Side-chain replacements in a nanobody directed at a Eubacteriales dehydratase

The starting design was a 114-residue nanobody (VHH), modelled against one face of 3-hydroxyacyl-[acyl-carrier-protein] dehydratase from Eubacteriales. All structures and effects described here were computed, and none was confirmed by experiment.

Target sequence: MVPAEDVLTLLPHRAPMLMVDRVLELREDGCTALKNISHSEPCFQGHFPGNPIFPGVLIIEALAQTCALWLNRDGSGMLPIFAGIASASFRRKVQPGDRLTLSARFVSERKGFYTFRTEAAVEGQCACQAELVVCYKDA

Starting nanobody: QVQLVESGGGLVQVGGSLRLSCVVSGSVSDYVSNGWYRQAPGKRREMVADIDSWGDTYYAGSVKGRFTISRDNAKKTSYLQMNNVKPEDTGVYYCRLLGSEPYWGQGTQVTVSS

Here is the predicted structure of the unmutated complex.
């Protein structure tokens, strides 16, 4: 069995940038992952005082790391570099106590640039839908 | 809270057809991916079909061309049409929405007999 459920094996990211808490599923066409949203997230001190809302750009980073899980599934060891956001929309606030489920599905590849359809959800409600581009090739 | 109830399982002959249903209750977004999984005894759960929030469908190689996933957003119901079933299709079938983790419902048993 590939240790697909060991985040630290599949991602080069470490604290404090590591967003993914657990790999839920790794498939030929994509993966799903999990991030728990804690009251102790440092961003809540400033976003926003007295009204904690997980920043949309951090949801996007978590989704990009989910794309990286899939890219690194075979252990190639290349660094996944965020290359673009083709689209993003946010449908629901994400707040302390939420369990954010992250999905990335591979769409296409061109010259080391990988396009993914991504989706983040809380309890069956869409929080974010985005199409992301990740560069994954030898420097 | 989101709840999922699978139904439509049963005994089916090799080569036959069966349609599974999954009724979703609670607040649900049509941007949320929906999938069908199965688990045979002694095996891991595997995804057999998925429909994403863009409406595109995906299938495991073992069921491609035989199974069809569809979704009726007005009825909040997901369907898995199983055609030309094989003995390998025997197992418990589960419906899932993105964000319903870690909950797995009871599922619905499909048994393929010759």
């Amino acid at each position: 069995m590939v240790p697909a459920e060991d985040v630290l094996t599949l991602l080069p990211h470490r604290a404090p940038m590591l967003m993914v808490d657990r790999v839920l599923e790794l498939r030929e066409d994509g993966c799903t992952a999990l991030k728990n949203i804690s009251h102790s997230e440092p961003c809540f001190q400033g976003h926003f005082p007295g009204n904690p809302i997980f920043p949309g750009v951090l949801i996007i980073e978590a989704l990009a790391q989910t794309c990286a899980l899939w890219l690194n599934r075979d252990g190639s060891g290349m660094l996944p570099i965020f290359a673009g956001i083709a689209s993003a929309s946010f449908r629901r606030k994400v707040q302390p106590g939420d369990r954010l489920t992250l999905s990335a599905r591979f769409v296409s590849e061109r010259k080391g640039f990988y396009t993914f359809r991504t989706e983040a959800a809380v309890e069956g409600q869409c929080a974010c839908q985005a199409e992301l581009v990740v560069c994954y090739k030898d420097a | 809270q989101v709840q999922l109830v699978e139904s439509g399982g049963g005994l089916v002959q090799v080569g036959g057809s069966l349609r599974l249903s999954c009724v979703v209750s609670g607040s649900v977004s049509d941007y949320v991916s929906n999938g069908w999984y199965r688990q045979a005894p002694g095996k891991r759960r595997e995804m057999v079909a998925d429909i994403d929030s863009w409406g595109d469908t995906y299938y495991a190689g073992s069921v491609k061309g035989r199974f069809t996933i569809s979704r009726d957003n007005a009825k909040k119901t997901s369907y898995l049409q199983m055609n030309n079933v094989k003995p390998e299709d025997t197992g418990v079938y589960y419906c899932r929405l993105l964000g319903s983790e870690p909950y797995w419902g009871q599922g619905t048993q499909v048994t393929v007999s010759s």

Residues are numbered sequentially along each chain, not by an antibody scheme. CDR1 lay along the target's Gly124 to Cys126 and reached its Arg91 and Glu119. CDR2 set acidic and aromatic side chains against the target's Arg105 and Arg117, while CDR3 placed Leu98 over the target's Thr101, Ser103, Glu119 and Ala121. Framework residues Tyr37 and Met47 met the target's Glu25 and Arg27, respectively. Every replacement was made in the nanobody, on the best design so far, and compared with that design.

1. Tyr58Asn replaced a CDR2 ring that rested against the target's Arg105. The mutant ranked far worse and could not be placed reliably on the target. Asparagine probably offered too little surface to stand in for a ring lying along an arginine.

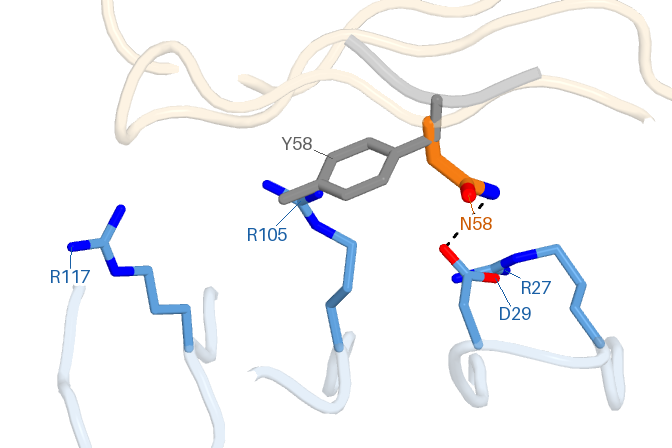
Tyr58Asn with the target's Arg27, Asp29, Arg105 and Arg117; in the close-ups, the old side chain is gray, the new one orange and target residues blue. Only one of the repeated predictions is pictured each time, with dashes for its possible hydrogen bonds; the text goes by what most predictions agree on, which may be fewer bonds.

2. Tyr58Phe removed only the hydroxyl from the same ring beside the target's Arg105. Computed binding fell sharply, and no dependable arrangement emerged. An aromatic ring alone was apparently insufficient, although no hydrogen bond from the hydroxyl had been seen that would explain this.

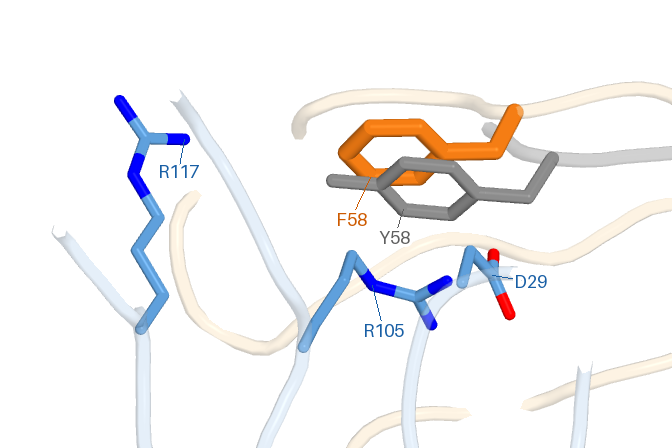
Tyr58Phe with the target's Asp29, Arg105 and Arg117.

3. Ser27Gly removed a CDR1 side chain that touched the target's Gln125. The modelled interaction got weaker. Gly27 made a backbone hydrogen bond to that glutamine and the binder's Val32 reached the target's Gly124, but the binder's Met47 and Glu101 lost their respective contacts with the target's Arg27 and Arg99. A more flexible loop may have settled at the expense of distant contacts.

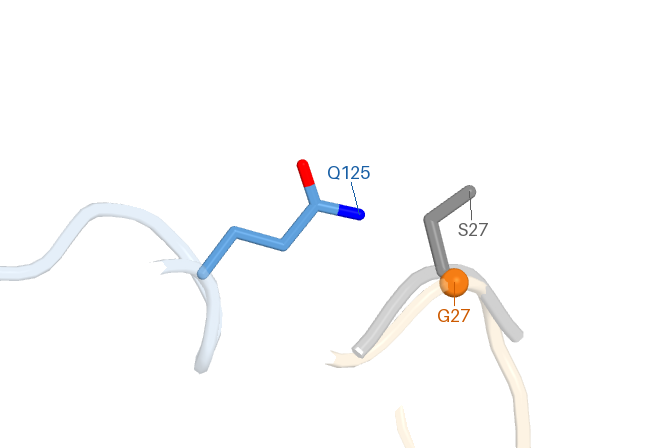
Ser27Gly with the target's Gln125.

4. Ser33Ile changed a CDR1 residue that hydrogen-bonded to the target's Glu119 through both backbone and side chain. This mutant ranked worse. The backbone bond survived, but the hydroxyl's bond gave way to simple packing, and the binder's Asp52 lost its salt bridge to the target's Arg117. A hydrocarbon was probably a poor neighbour for the carboxylate.

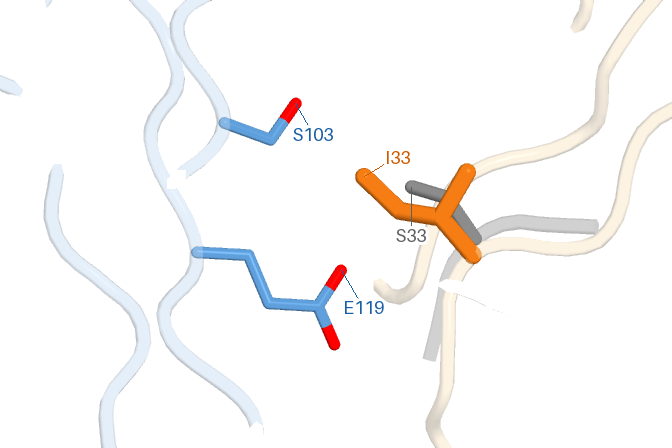
Ser33Ile with the target's Ser103 and Glu119.

5. Asp52Gln altered the CDR2 aspartate that formed a salt bridge with the target's Arg117. The replacement was predicted to diminish binding greatly, leaving the nanobody's position uncertain. The lost charge, the added length or both could have been responsible.

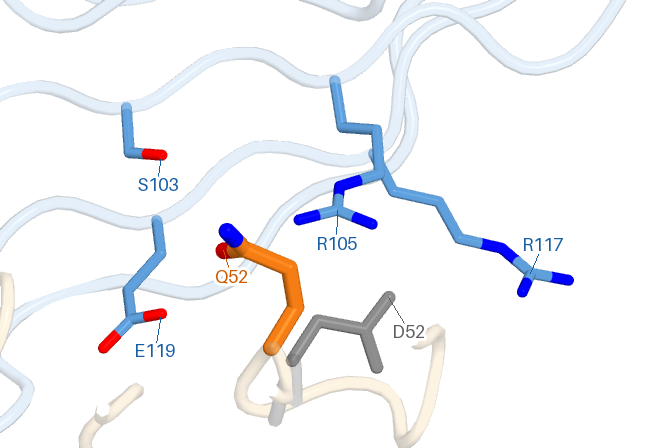
Asp52Gln with the target's Ser103, Arg105, Arg117 and Glu119.

6. Ser29Thr added a methyl group to a CDR1 residue whose backbone hydrogen-bonded to that of the target's Gly124. It ranked far worse, with no trustworthy model of the complex. Branching next to the main chain may have disturbed the loop shape needed for that bond.

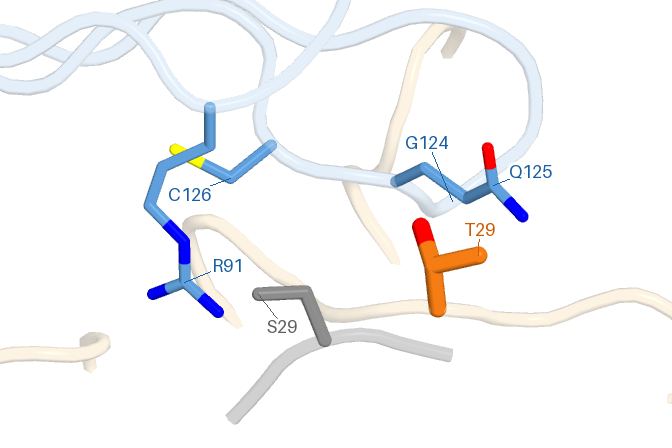
Ser29Thr, laid onto the earlier design's pose, with the target's Arg91, Gly124, Gln125 and Cys126.

7. Asp30Val replaced a CDR1 residue that had no persistent contact with the target. Computed binding went down. Valine made no lasting contact either, while the binder's Ser27 gained a backbone hydrogen bond to the target's Gln125 and the binder's Val32 met the target's Gly124. These contacts did not explain the decline.

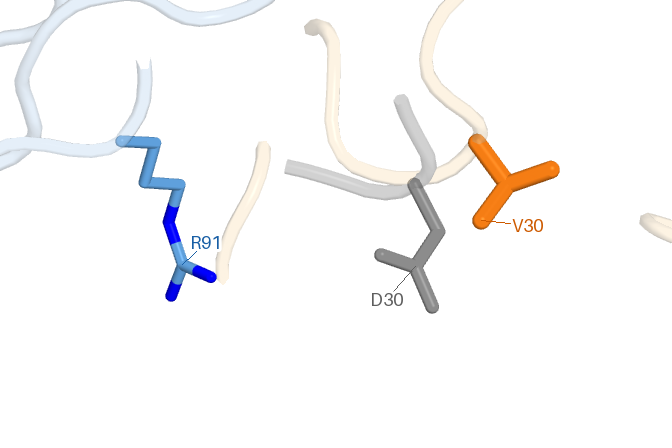
Asp30Val with the target's Arg91.

8. Ser33Arg put a long, basic side chain in place of the serine bonded to the target's Glu119. The modelled interaction got stronger, and the replacement was carried forward. Arg33 kept the backbone bond and formed a salt bridge with the target's Glu25, despite lying near the like charge of the target's Arg27. The binder's Asp30 and Asp50 gained salt bridges to the target's Arg91 and Arg27, respectively, whereas its Tyr37 left the target's Glu25 and its Val32 left the target's Gln125. The added charge pairs, which isoleucine had not produced, probably outweighed these losses.

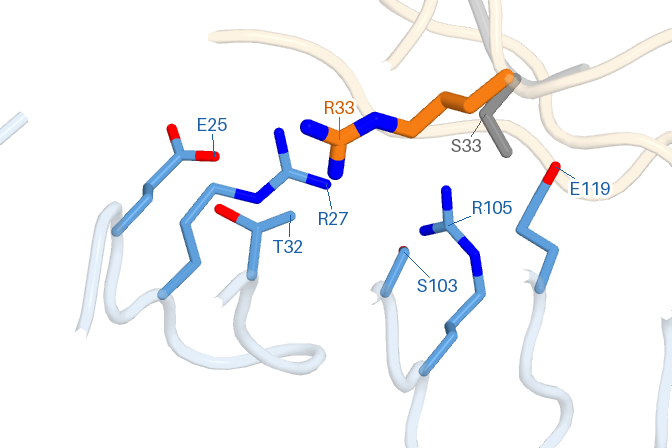
Ser33Arg with the target's Glu25, Arg27, Thr32, Ser103, Arg105 and Glu119.

9. Val32Ile, made on the Arg33 design, enlarged a CDR1 side chain that sat against the target's Cys126. Predicted binding dropped steeply, and the complex could not be modelled with confidence. The extra carbon may not have fitted in a snug space.

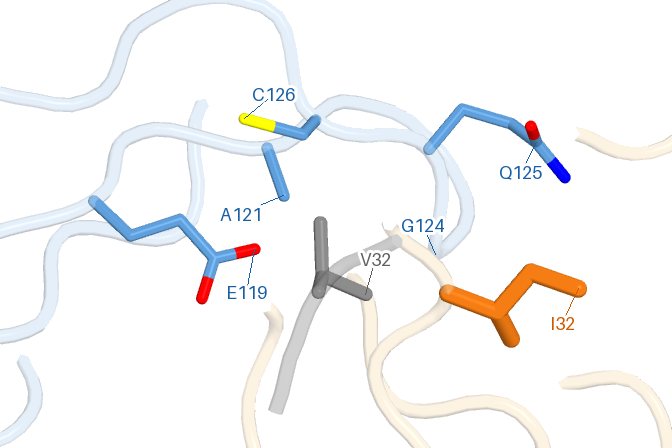
Val32Ile with the target's Glu119, Ala121, Gly124, Gln125 and Cys126.

10. Tyr58Asn was tried again in the Arg33 design, where the tyrosine now lay against the target's Arg27 and Asp29. The mutant ranked far worse and had no reliable placement. The ring's neighbours had changed, but a small amide still seemed unable to replace it.

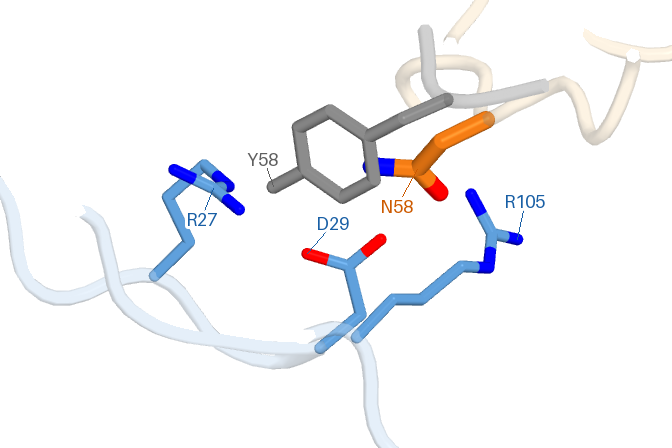
Tyr58Asn in the Arg33 design, with the target's Arg27, Asp29 and Arg105.

11. Asp50Asn neutralized a CDR2 residue that formed salt bridges with the target's Arg27 and Arg105. The modelled interaction became much weaker, and the binding geometry was left in doubt. Because the two side chains are nearly the same size, the negative charge was probably what mattered.

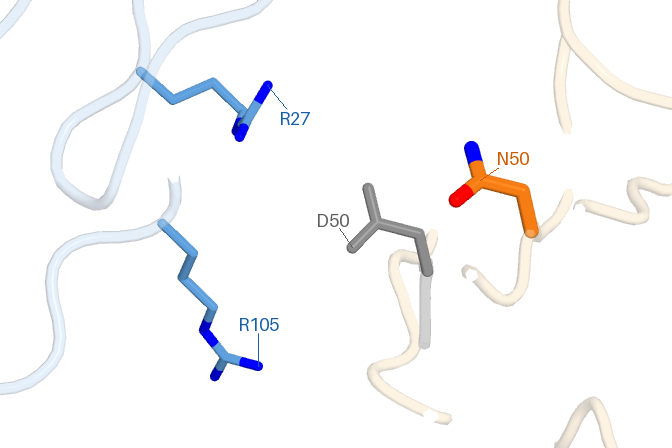
Asp50Asn with the target's Arg27 and Arg105.

12. Gly99Asn added a side chain where the CDR3 backbone hydrogen-bonded to the backbone of the target's Glu123 and Gly124. Computed binding went down heavily, with no credible docked arrangement. Such a close approach of main chains may have required glycine's small size or its unusual backbone angles.

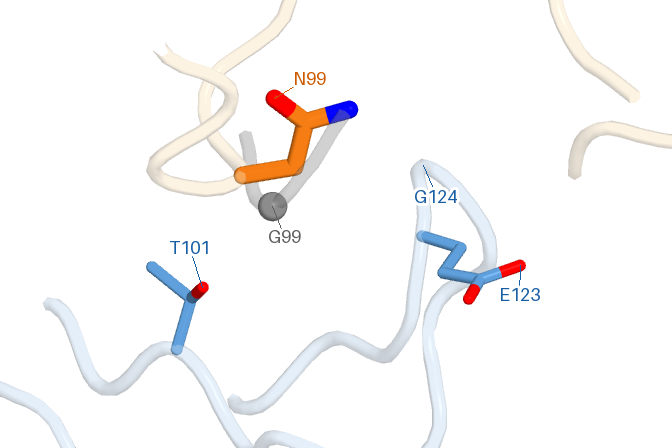
Gly99Asn with the target's Thr101, Glu123 and Gly124.

13. Asp52Trp replaced an aspartate that, in the Arg33 design, paired with the target's Arg105 but also lay near the like-charged target Glu119. It ranked worse. The indole spread over the target's Ser103, Ala104 and Arg105, and the binder's Ser27 and Val32 gained contacts with the target's Gln125. However, the binder's Asp50 lost its salt bridge to the target's Arg105, and its Asp30 packed less against the target's Arg91. The bulky ring may have crowded this polar site.

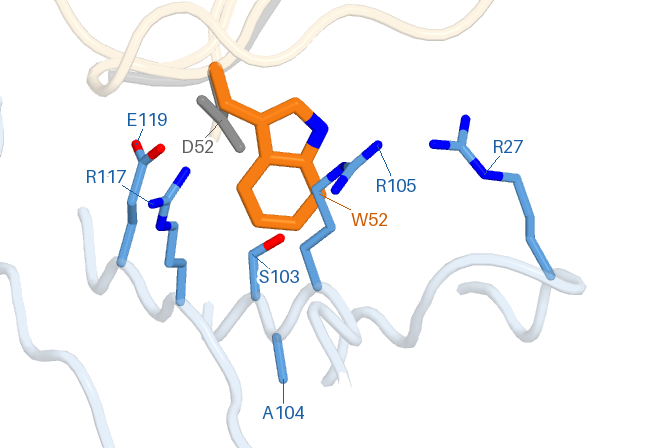
Asp52Trp with the target's Arg27, Ser103, Ala104, Arg105, Arg117 and Glu119.

14. Tyr58Lys exchanged the ring lying against the target's Arg27 and Asp29 for a flexible, positive chain. This was predicted to diminish binding severely, and no well-defined complex resulted. Nearby target arginines may have repelled the lysine, but the asparagine and phenylalanine results suggested a broader need for tyrosine's ring and hydroxyl together.

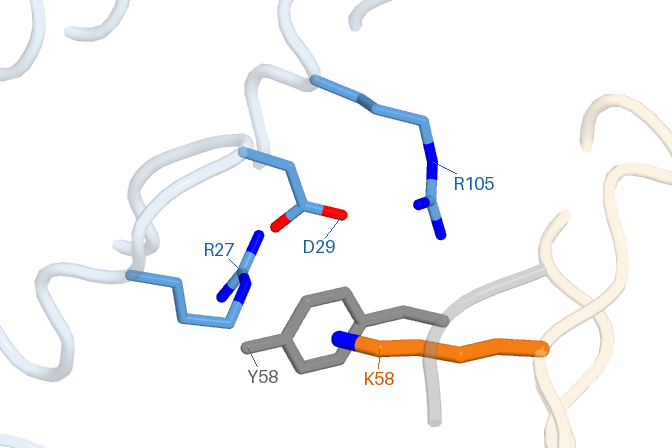
Tyr58Lys with the target's Arg27, Asp29 and Arg105.

15. Gly99Leu placed a hydrophobic side chain at the backbone contact with the target's Glu123 and Gly124. The mutant ranked far worse, and its orientation on the target was unresolved. Polar and nonpolar replacements had thus fared alike, pointing to a constraint of space or conformation.

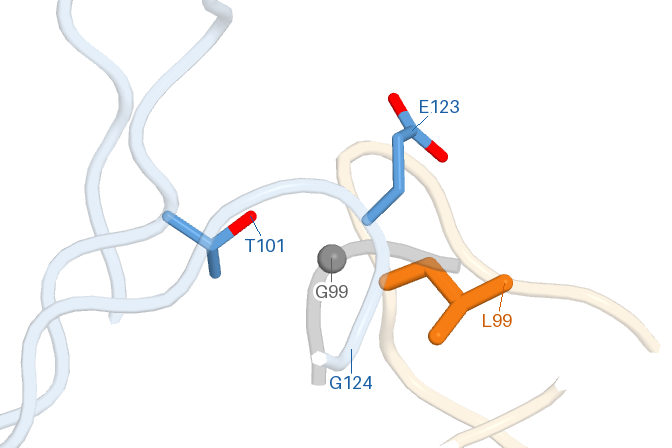
Gly99Leu with the target's Thr101, Glu123 and Gly124.

16. Asp52Asn removed the charge, but kept the size, of the residue between the target's Arg105 and Glu119. Computed binding went up, and Asn52 was retained alongside Arg33. It only grazed those two target residues. The binder's Thr57 gained a backbone hydrogen bond to the target's Arg105, while its Asp50 lost the salt bridge to that arginine. Relief of repulsion from the glutamate, without added bulk, was a plausible reason. Tryptophan and glutamine were also neutral but larger, although glutamine had been tried only before Arg33 was present.

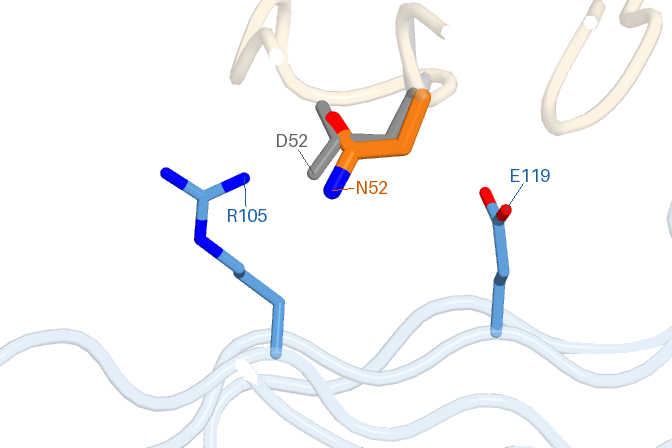
Asp52Asn with the target's Arg105 and Glu119.

17. Asp56Gln changed a CDR2 residue that leaned on the target's Arg105 and formed a salt bridge with its Arg117. The modelled interaction got far weaker, and the nanobody had no convincing position. A longer, neutral side chain presumably could not replace the charge pair.

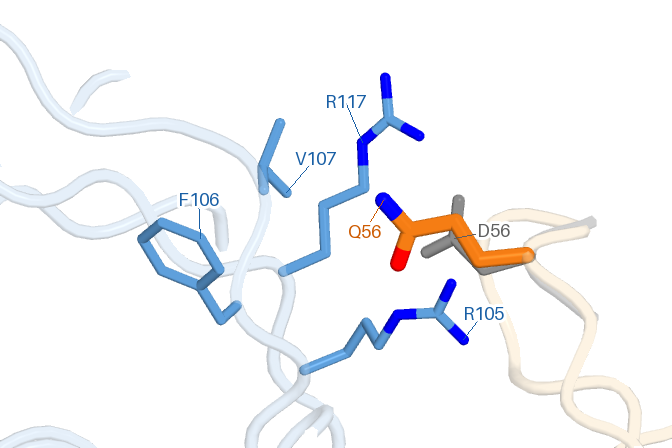
Asp56Gln, laid onto the earlier design's pose, with the target's Arg105, Phe106, Val107 and Arg117.

18. Asn34Val replaced a CDR1 residue that made no sustained contact with the target. The change was predicted to boost binding and was kept. Val34 also stayed clear of the target, but the binder's Val28 and Tyr31 gained contacts with the target's Cys126 and Arg91, respectively. The effect was probably indirect, perhaps because valine, which favors strand conformations, steadied the base of the loop.

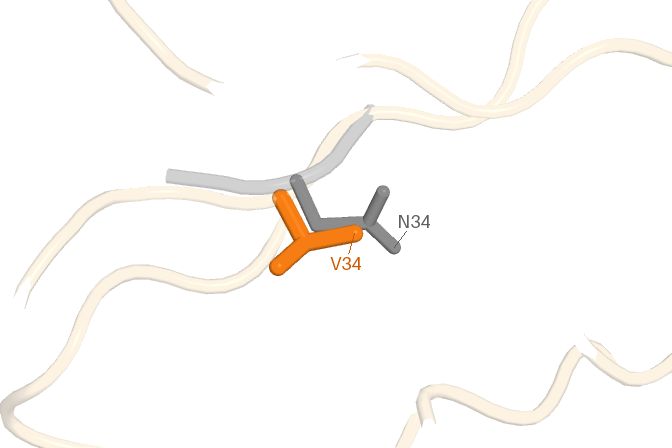
Asn34Val, with no target residue close enough to be drawn.

The best design overall was Ser33Arg + Asn34Val + Asp52Asn. It ranked far better than the starting design, and its interface was predicted with confidence.

Final nanobody: QVQLVESGGGLVQVGGSLRLSCVVSGSVSDYVRVGWYRQAPGKRREMVADINSWGDTYYAGSVKGRFTISRDNAKKTSYLQMNNVKPEDTGVYYCRLLGSEPYWGQGTQVTVSS

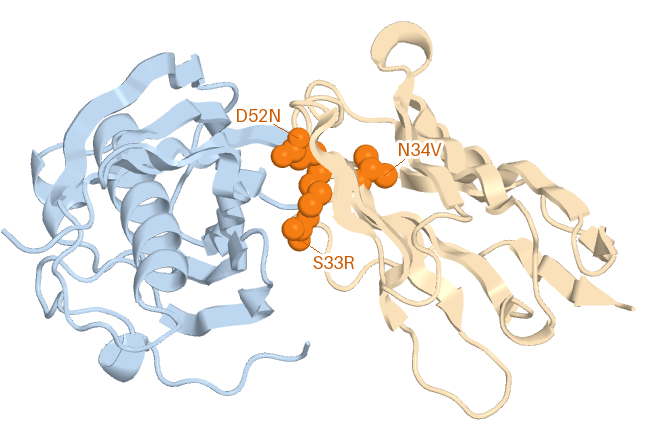
The whole final complex, with the target pale blue, the binder pale orange and the side chains that differ from the start as orange spheres.

On the charged part of this target, the predictions favored precisely placed partners: arginine at binder position 33 for the target's Glu25, and aspartates at binder positions 50 and 56 for the target's Arg27 and Arg117. With Arg33 present, binder position 52 did best as a small neutral amide. Position 58 favored tyrosine, which finally lay along the target's Arg27 to Asp29. The binder's Trp54 and Leu98 supplied packing across the target's strands in both the first and final designs, but were never varied.

Around the target's Glu123 to Cys126, the predictions favored a close fit, with the binder keeping Ser29, Val32 and Gly99, and with Val34 supporting CDR1 from outside the interface. They weighed against enlarging binder positions 29, 32, 52 or 99, neutralizing positions 50 or 56, and replacing Tyr58, and less strongly against glycine at position 27, valine at 30 or isoleucine at 33.